# Substitutions in an antibody Fv modelled against an ABM domain-containing protein

Target, an ABM domain-containing protein: MEEHFVWVTTRRIRPGTLEDFEKAWRPAIRPQGMHRALAYWSEDGQEITGVSFWDSKEACESWRASEPEAQRRAAMAPYIVEERDGFYRGRELVIPGGSPG

Starting Fv, with VH and VL each numbered sequentially: VH: QVQLVQSGAEVKKPGSSVKVSCKASGYTSPFALFSWVRQAPGQGLEWIGGINVLNDKTNYNAKFQGRVTITVDKSTTTAYMELSSLRSEDTAVYFCARIDYGTFMLGMDVWGQGTTVTVSS VL: DIQMTQSPSSLSASVGDRVTITCKASQSIYKLLAWYQQKPGKAPKFLIYAASKRASGVPDRFSGSGSGTDFTLTISSLQPEDFATYFCQQDYTFRFTFGQGTKLEIK

Structure prediction before any mutation:
């Protein structure tokens, strides 16, 4: 029933740069209105998917327009071969008998 | 507007070293990479190496590894390239150039005027 | 290291001609290719980045295309000021490499 706004990024990075990219990728401050973030790496370590969960579309748009985000994007830019964004509305799928934790 | 101003022409003997400077004037981004590129008379462009200003990491063309050192002085926004054990085939015009990742135009958008280095006995 | 091979090495063309220069990478560089123009006695000038995006102030007669290993620079209607040598450059790795250059002479 709780619906949230989701910003998904997929980025291919230059070979051998995962460690440097990850340092640039982490926000310097916690974005206001973001309540969860997940990161996934492809098996070859060259494609990274980020998933962030936001209280609202307006909160995500406000962060995306912010100076800290602009600086974060500039810090990542040396390592990015290609990237794309997706924006979604969604809710957690509750599955009975769930896993630990 | 950003400009890159390089140090003046050099005449060197074989076996010596040369250090060329490249001062950035105007606004400079902390998200810059400075590159050095040379061009021998009548020849094409040859990348020598570069330095990422944000993290100080250097990359060098394997041909020059061991005899080139590239540094940046962030307080003066000046890049340096030092090439040692000079030979006559190192005679070239040496350019500095900049990539500014903050603009997301991923290329060497500003070039210095070039520094002629002549190596002769 | 990634080898960049341009063709042709030189060409002559007339004002108004459509000119095509190619660049081939020894391995996939995706779209991480730039083009530069150099006139005699001058530093190179930035033309194209990301294979197809024009740098600021570059006339729209210049266009780039390609991905992977094969790339093309096209000048749709050659002007007298386009006499120059053109270089491609890969930036997929931080050990940048240039093509050998293509000298364009205007008849």

All structures and binding outcomes described here are computed predictions, and none has been measured.

## 1. VH Y101M/VL Y30L/VL D91W

VH Y101 rests on target A77 and P78, and VL Y30 on target R12 and V81. VL D91 forms a salt bridge and a backbone hydrogen bond with target R14. The triple mutant is predicted to bind far more weakly than the parent sequence, meaning the best design so far. It has no reliable pose, and the loss cannot be assigned to any one substitution.

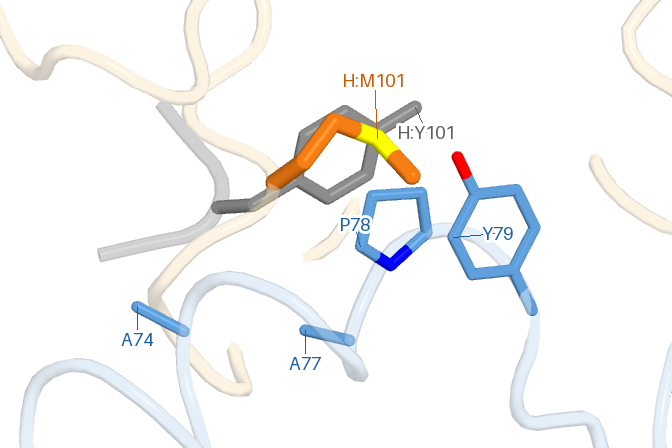
VH Y101M overlaid on the parent pose, with the old side chain gray, the new one orange, and target A74, A77, P78 and Y79 blue. The close-ups each come from a single predicted structure, whose polar contacts are dashed; only those that persist from model to model count as bonds in the text.

## 2. VL L32Y

VL L32 lies against target V81. When it becomes tyrosine, predicted binding gets much worse. The complex cannot be modelled with confidence, although one possibility is that a bulky, rigid ring fits poorly here.

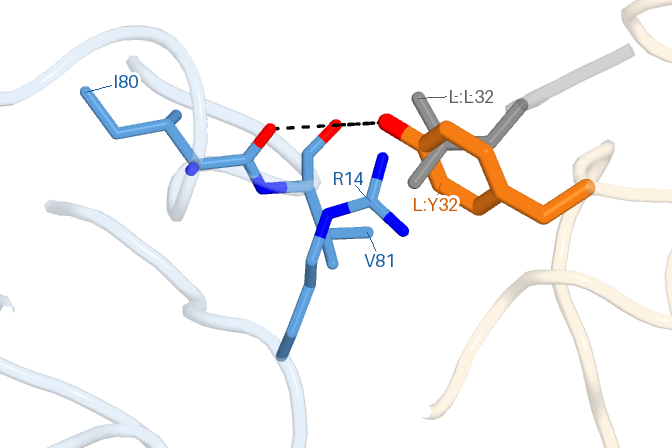
VL L32Y with target R14, I80 and V81.

## 3. VH K57R

VH K57 lies against target D20 and forms a salt bridge with it. Binding with arginine is expected to be about equal to that of the parent sequence, which is retained. The salt bridge survives without the packing, suggesting that either positive side chain serves.

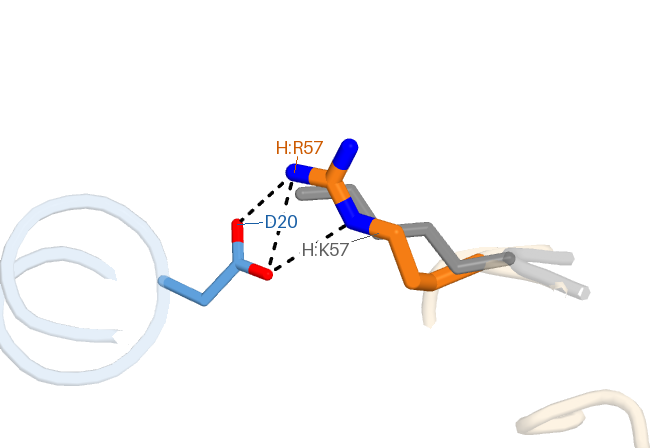
VH K57R with target D20.

## 4. VH F104Y

VH F104 covers the helical target residues R73, A74 and A77. With tyrosine in place, modelled binding stays level, and phenylalanine is kept. The new ring preserves these contacts and adds a hydrogen bond to the target A74 backbone, which may only repay the cost of removing water from the hydroxyl.

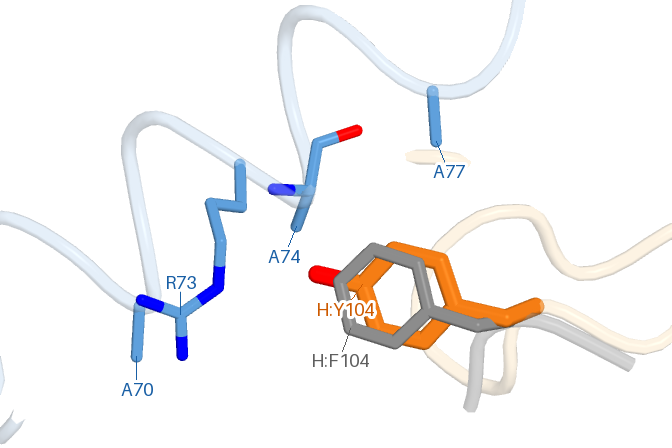
VH F104Y with target A70, R73, A74 and A77.

## 5. VL Y30F

VL Y30 contacts the target strand residues R12 and V81. Compared with the parent sequence, the phenylalanine mutant ranks about equally for predicted binding and is not adopted. Both contacts persist, so the hydroxyl appears dispensable.

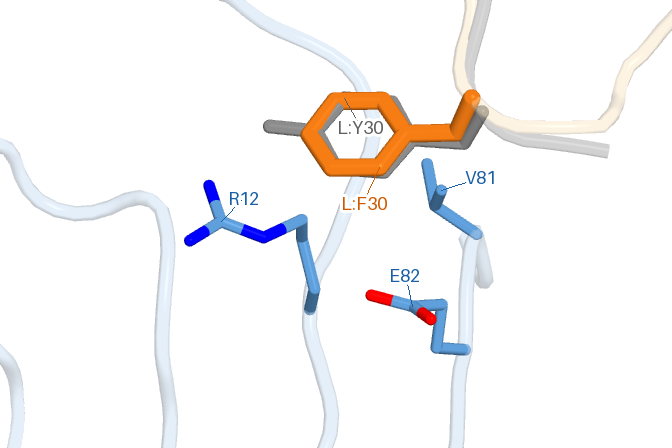
VL Y30F with target R12, V81 and E82.

## 6. VH Y101F

This substitution removes the hydroxyl from the CDR-H3 ring that meets target A77 and P78. The mutant is predicted to bind more weakly than the parent sequence. Phenylalanine touches the same residues, so the contacts do not explain the preference for tyrosine.

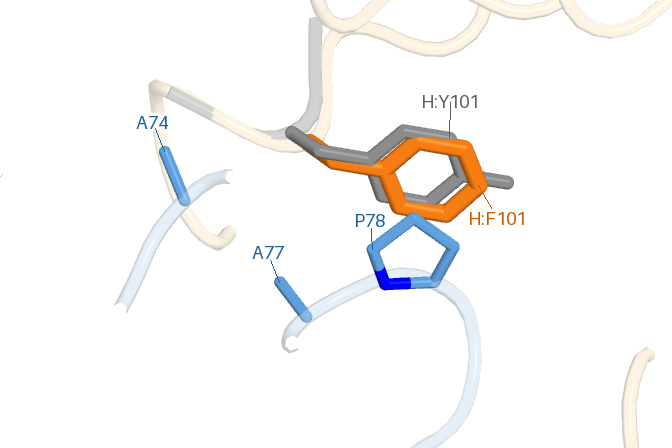
VH Y101F with target A74, A77 and P78.

## 7. VH N55T/VH L106R/VL T93W

VH N55 hydrogen-bonds to target Y79, whereas VH L106 and VL T93 make no persistent contact with the target. With all three replaced, predicted binding gets better, and this mutant becomes the parent sequence.

VH R106 hydrogen-bonds to the backbone of target A77 and I80, despite lying near the positive charge of target R14. VH T55 only grazes target Y79, as VL W93 does target P15. Elsewhere, VH F104 loses its packing against target A77, and VL F94 its packing against target R14 and P78. Arginine is a good donor to backbone carbonyls and may account for the gain, but its effect is not isolated.

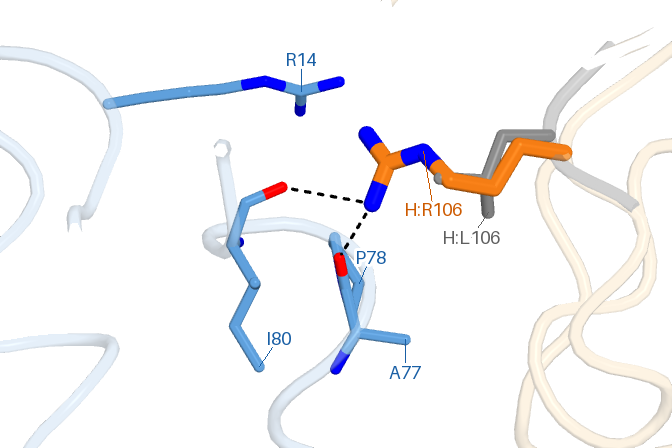
VH L106R with target R14, A77, P78 and I80.

## 8. VH F104V/VL Y30L/VL D91T

VH F104 now contacts target R73 and A74, VL Y30 spans target R12, V81 and E82, and VL D91 keeps its bonds to target R14. The mutant is expected to bind far less well than the parent sequence. No dependable pose emerges. Removing aromatic surface and a charge pair together is a plausible cause, though their shares are unknown.

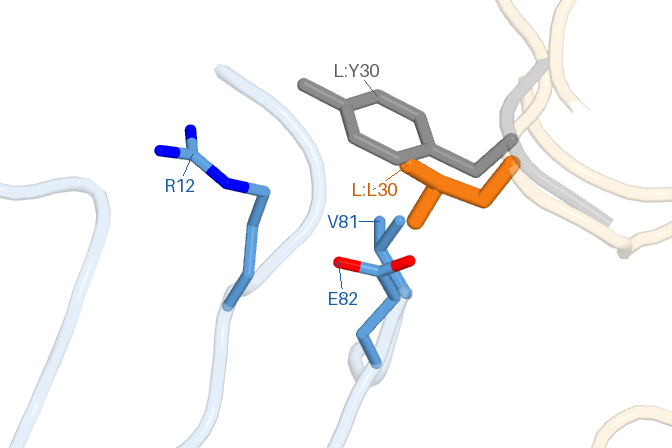
VL Y30L overlaid on the parent pose, with target R12, V81 and E82.

## 9. VH F31T

VH F31, in CDR-H1, lies across target Q71, A74 and A75. With threonine in place, computed binding falls sharply. Threonine reaches only target A74. VH Y101 gains contact with that alanine while VH F104 loses it, VL Y92 leaves target P15, and the salt bridge from VL D91 to target R14 breaks. The small alanines probably offer a flat helical surface that a ring covers much better than a short, polar side chain.

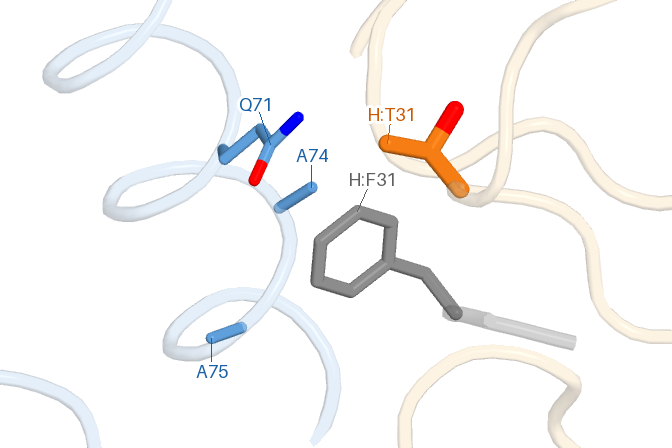
VH F31T with target Q71, A74 and A75.

## 10. VL Y92F

VL Y92 touches target P15 and V81 and makes a backbone hydrogen bond with target R14. Set against the parent sequence, the phenylalanine mutant ranks about the same for predicted binding and is not carried forward. All these interactions remain, consistent with the ring and main chain doing the work.

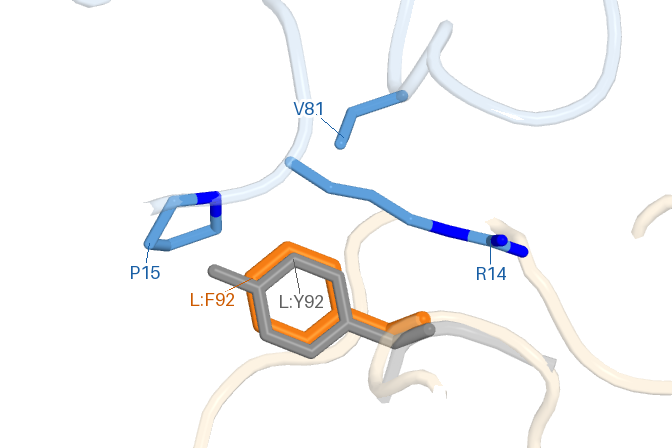
VL Y92F with target R14, P15 and V81.

## 11. VH G102Y

VH G102 makes only glancing contact with target A74. The tyrosine mutant is predicted to bind more strongly than the parent sequence and replaces it. VH Y102 settles against target E67, A70 and A74 and hydrogen-bonds to the glutamate. Target A74 also gains contact with VH Y101 and loses it with VH F104. The gain likely comes from covering helical surface that glycine cannot reach.

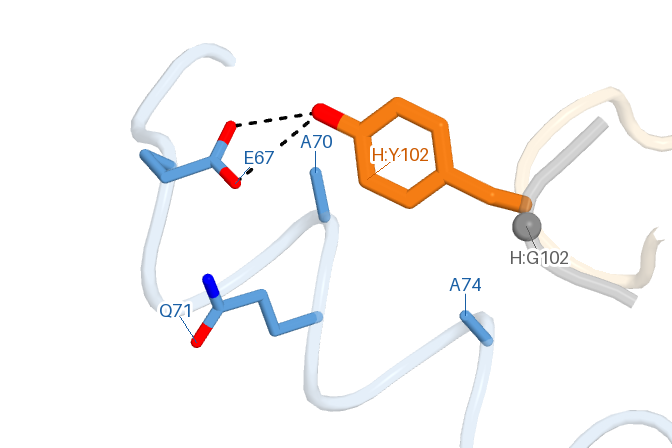
VH G102Y with target E67, A70, Q71 and A74.

## 12. VH M105K

VH M105 has no lasting contact with the target. On changing it to lysine, predicted binding stays about where it was, and methionine is retained. Lysine also fails to engage the target, which probably explains why the added charge matters little.

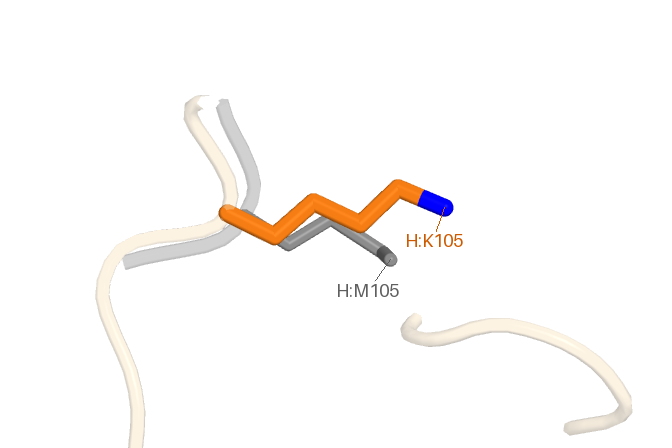
VH M105K, with no target residue near enough to be drawn.

## 13. VL L32R

VL L32 still rests on target V81. Binding with arginine is expected to exceed that of the parent sequence, and the substitution is carried forward. VL R32 keeps the valine contact, presumably through its aliphatic stem. Target R14 gains packing from VL W93 but loses its salt bridge with VL D91. Arginine finds no new partner, so the benefit may be indirect, and the contacts do not settle its cause.

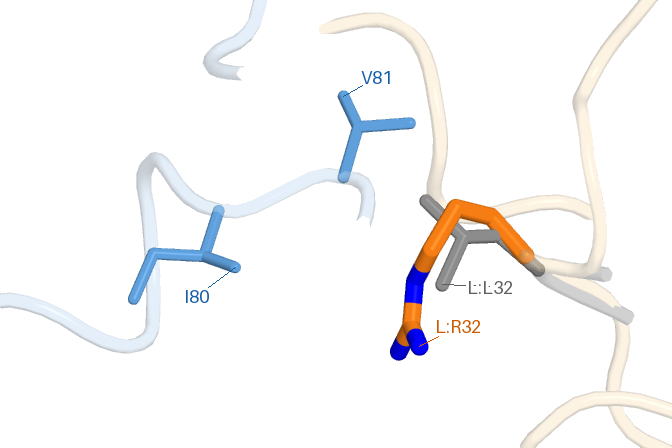
VL L32R with target I80 and V81.

## 14. VL R32Y

Tyrosine replaces the VL arginine lying against target V81. With this substitution, modelled binding falls steeply. VL Y32 touches the valine and hydrogen-bonds to its backbone, and VL F94 gains contact with target Y79, but VL W93 comes away from target R14 and P15. Together with mutant 2, this suggests that a ring here disturbs the surrounding fit by more than a hydrogen bond can repay.

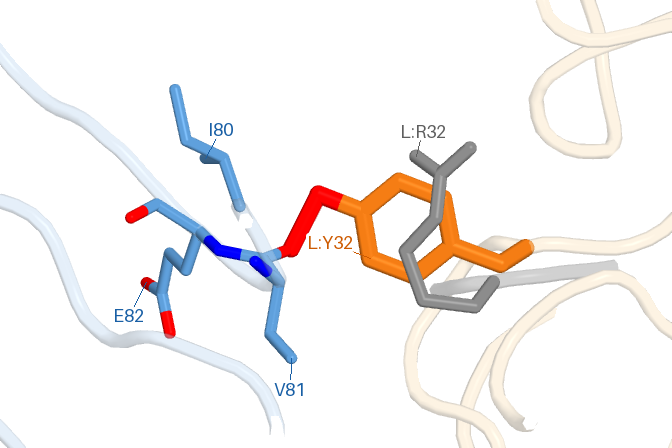
VL R32Y with target I80, V81 and E82.

## 15. VH F31E/VH Y101L/VH R106I

VH F31 covers target Q71, A74 and A75, and VH Y101 covers target A74, A77 and P78. VH R106 bonds to the backbone of target A77 and I80. Relative to the parent sequence, the mutant ranks far lower for predicted binding. Its placement on the target is uncertain. Lost rings, lost hydrogen-bond donors and a charge facing nonpolar surface could each contribute.

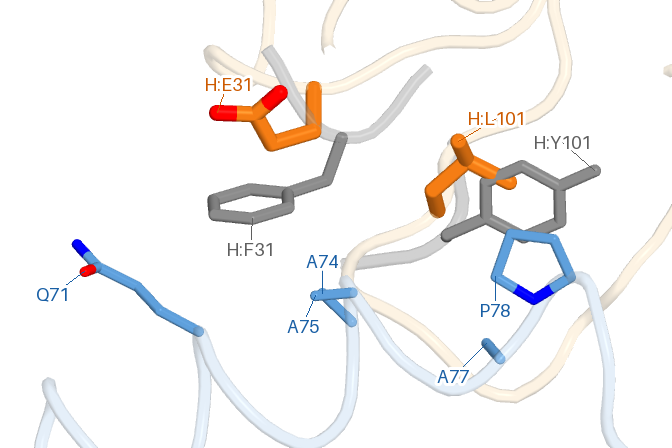
VH F31E/VH Y101L overlaid on the parent pose, with target Q71, A74, A75, A77 and P78.

## 16. VH R106Y/VL Y30I/VL R32G

VH R106 engages the target backbone at A77 and I80, VL Y30 meets target R12, V81 and E82, and VL R32 also touches that valine. This mutant is predicted to bind much more weakly than the parent sequence. No trustworthy pose is available, but the loss may reflect changing several neighbours of target I80 and V81 at once.

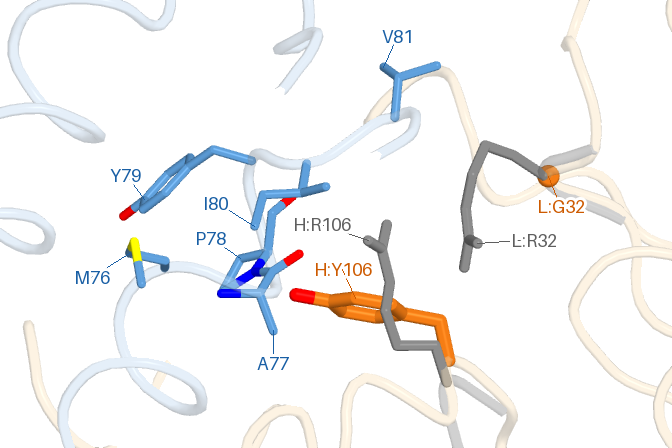
VH R106Y/VL R32G overlaid on the parent pose, with target residues M76 to V81.

## 17. VH Y102N

VH Y102 lies along target E67, A70 and A74 and hydrogen-bonds to the glutamate. When it is shortened to asparagine, predicted binding gets worse. Only its contact with target A74 remains. VH Y101 leaves that alanine and VL W93 leaves target R14, while VL Y92 gains contact with target P15. Like glycine, asparagine seems too short to reach target E67 and A70.

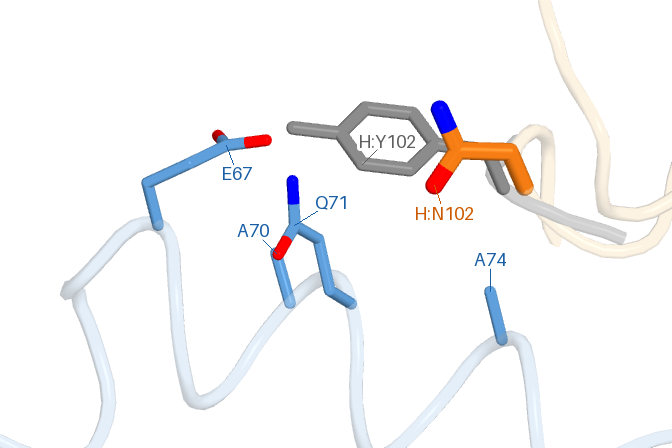
VH Y102N with target E67, A70, Q71 and A74.

## 18. VH L54M/VH Y101M/VH F104D

VH L54 touches target A75, VH Y101 meets target A74, A77 and P78, and VH F104 rests on target R73. Binding of the mutant is expected to be far poorer than that of the parent sequence. The pose is too uncertain to interpret. Loss of aromatic cover on the helical surface is a possible reason, but no substitution can be singled out.

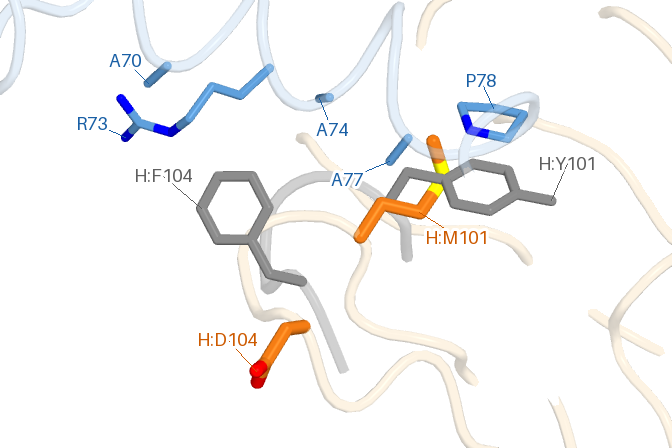
VH Y101M/VH F104D with target A70, R73, A74, A77 and P78.

## Final design and target preferences

The best design is mutant 13, which carries VH N55T/VH G102Y/VH L106R/VL L32R/VL T93W. It is predicted to bind far better than the starting Fv, and its interface is modelled with moderate confidence.

Final sequence: VH: QVQLVQSGAEVKKPGSSVKVSCKASGYTSPFALFSWVRQAPGQGLEWIGGINVLTDKTNYNAKFQGRVTITVDKSTTTAYMELSSLRSEDTAVYFCARIDYYTFMRGMDVWGQGTTVTVSS VL: DIQMTQSPSSLSASVGDRVTITCKASQSIYKRLAWYQQKPGKAPKFLIYAASKRASGVPDRFSGSGSGTDFTLTISSLQPEDFATYFCQQDYWFRFTFGQGTKLEIK

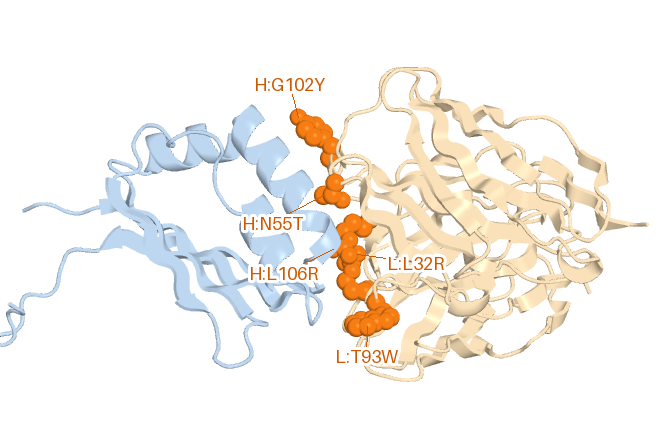
The final complex, with the target pale blue, the Fv pale orange and the side chains that differ from the start as orange spheres.

The predictions favor aromatic cover of the target's alanine-rich helical surface between E67 and P78. Single substitutions support phenylalanine over threonine at VH 31, tyrosine over phenylalanine at VH 101, and a tyrosine at VH 102 that reaches target E67. Either phenylalanine or tyrosine serves at VH 104, VL 30 and VL 92, and either lysine or arginine at VH 57 pairs with target D20.

Beside target V81, the models prefer a long, flexible arginine at VL 32. They also favor VH R106, which bonds to the target backbone, and VL W93, which covers target R14 and P15, although these are supported only as a set with VH T55. The salt bridge from VL D91 to target R14 appears dispensable, since the best design lacks it.

The predictions argue against tyrosine at VL 32, short side chains at VH 31 and VH 102, and combined substitutions that strip rings from the interface. An added hydrogen bond does not by itself ensure better predicted binding, particularly when neighbouring packing is lost.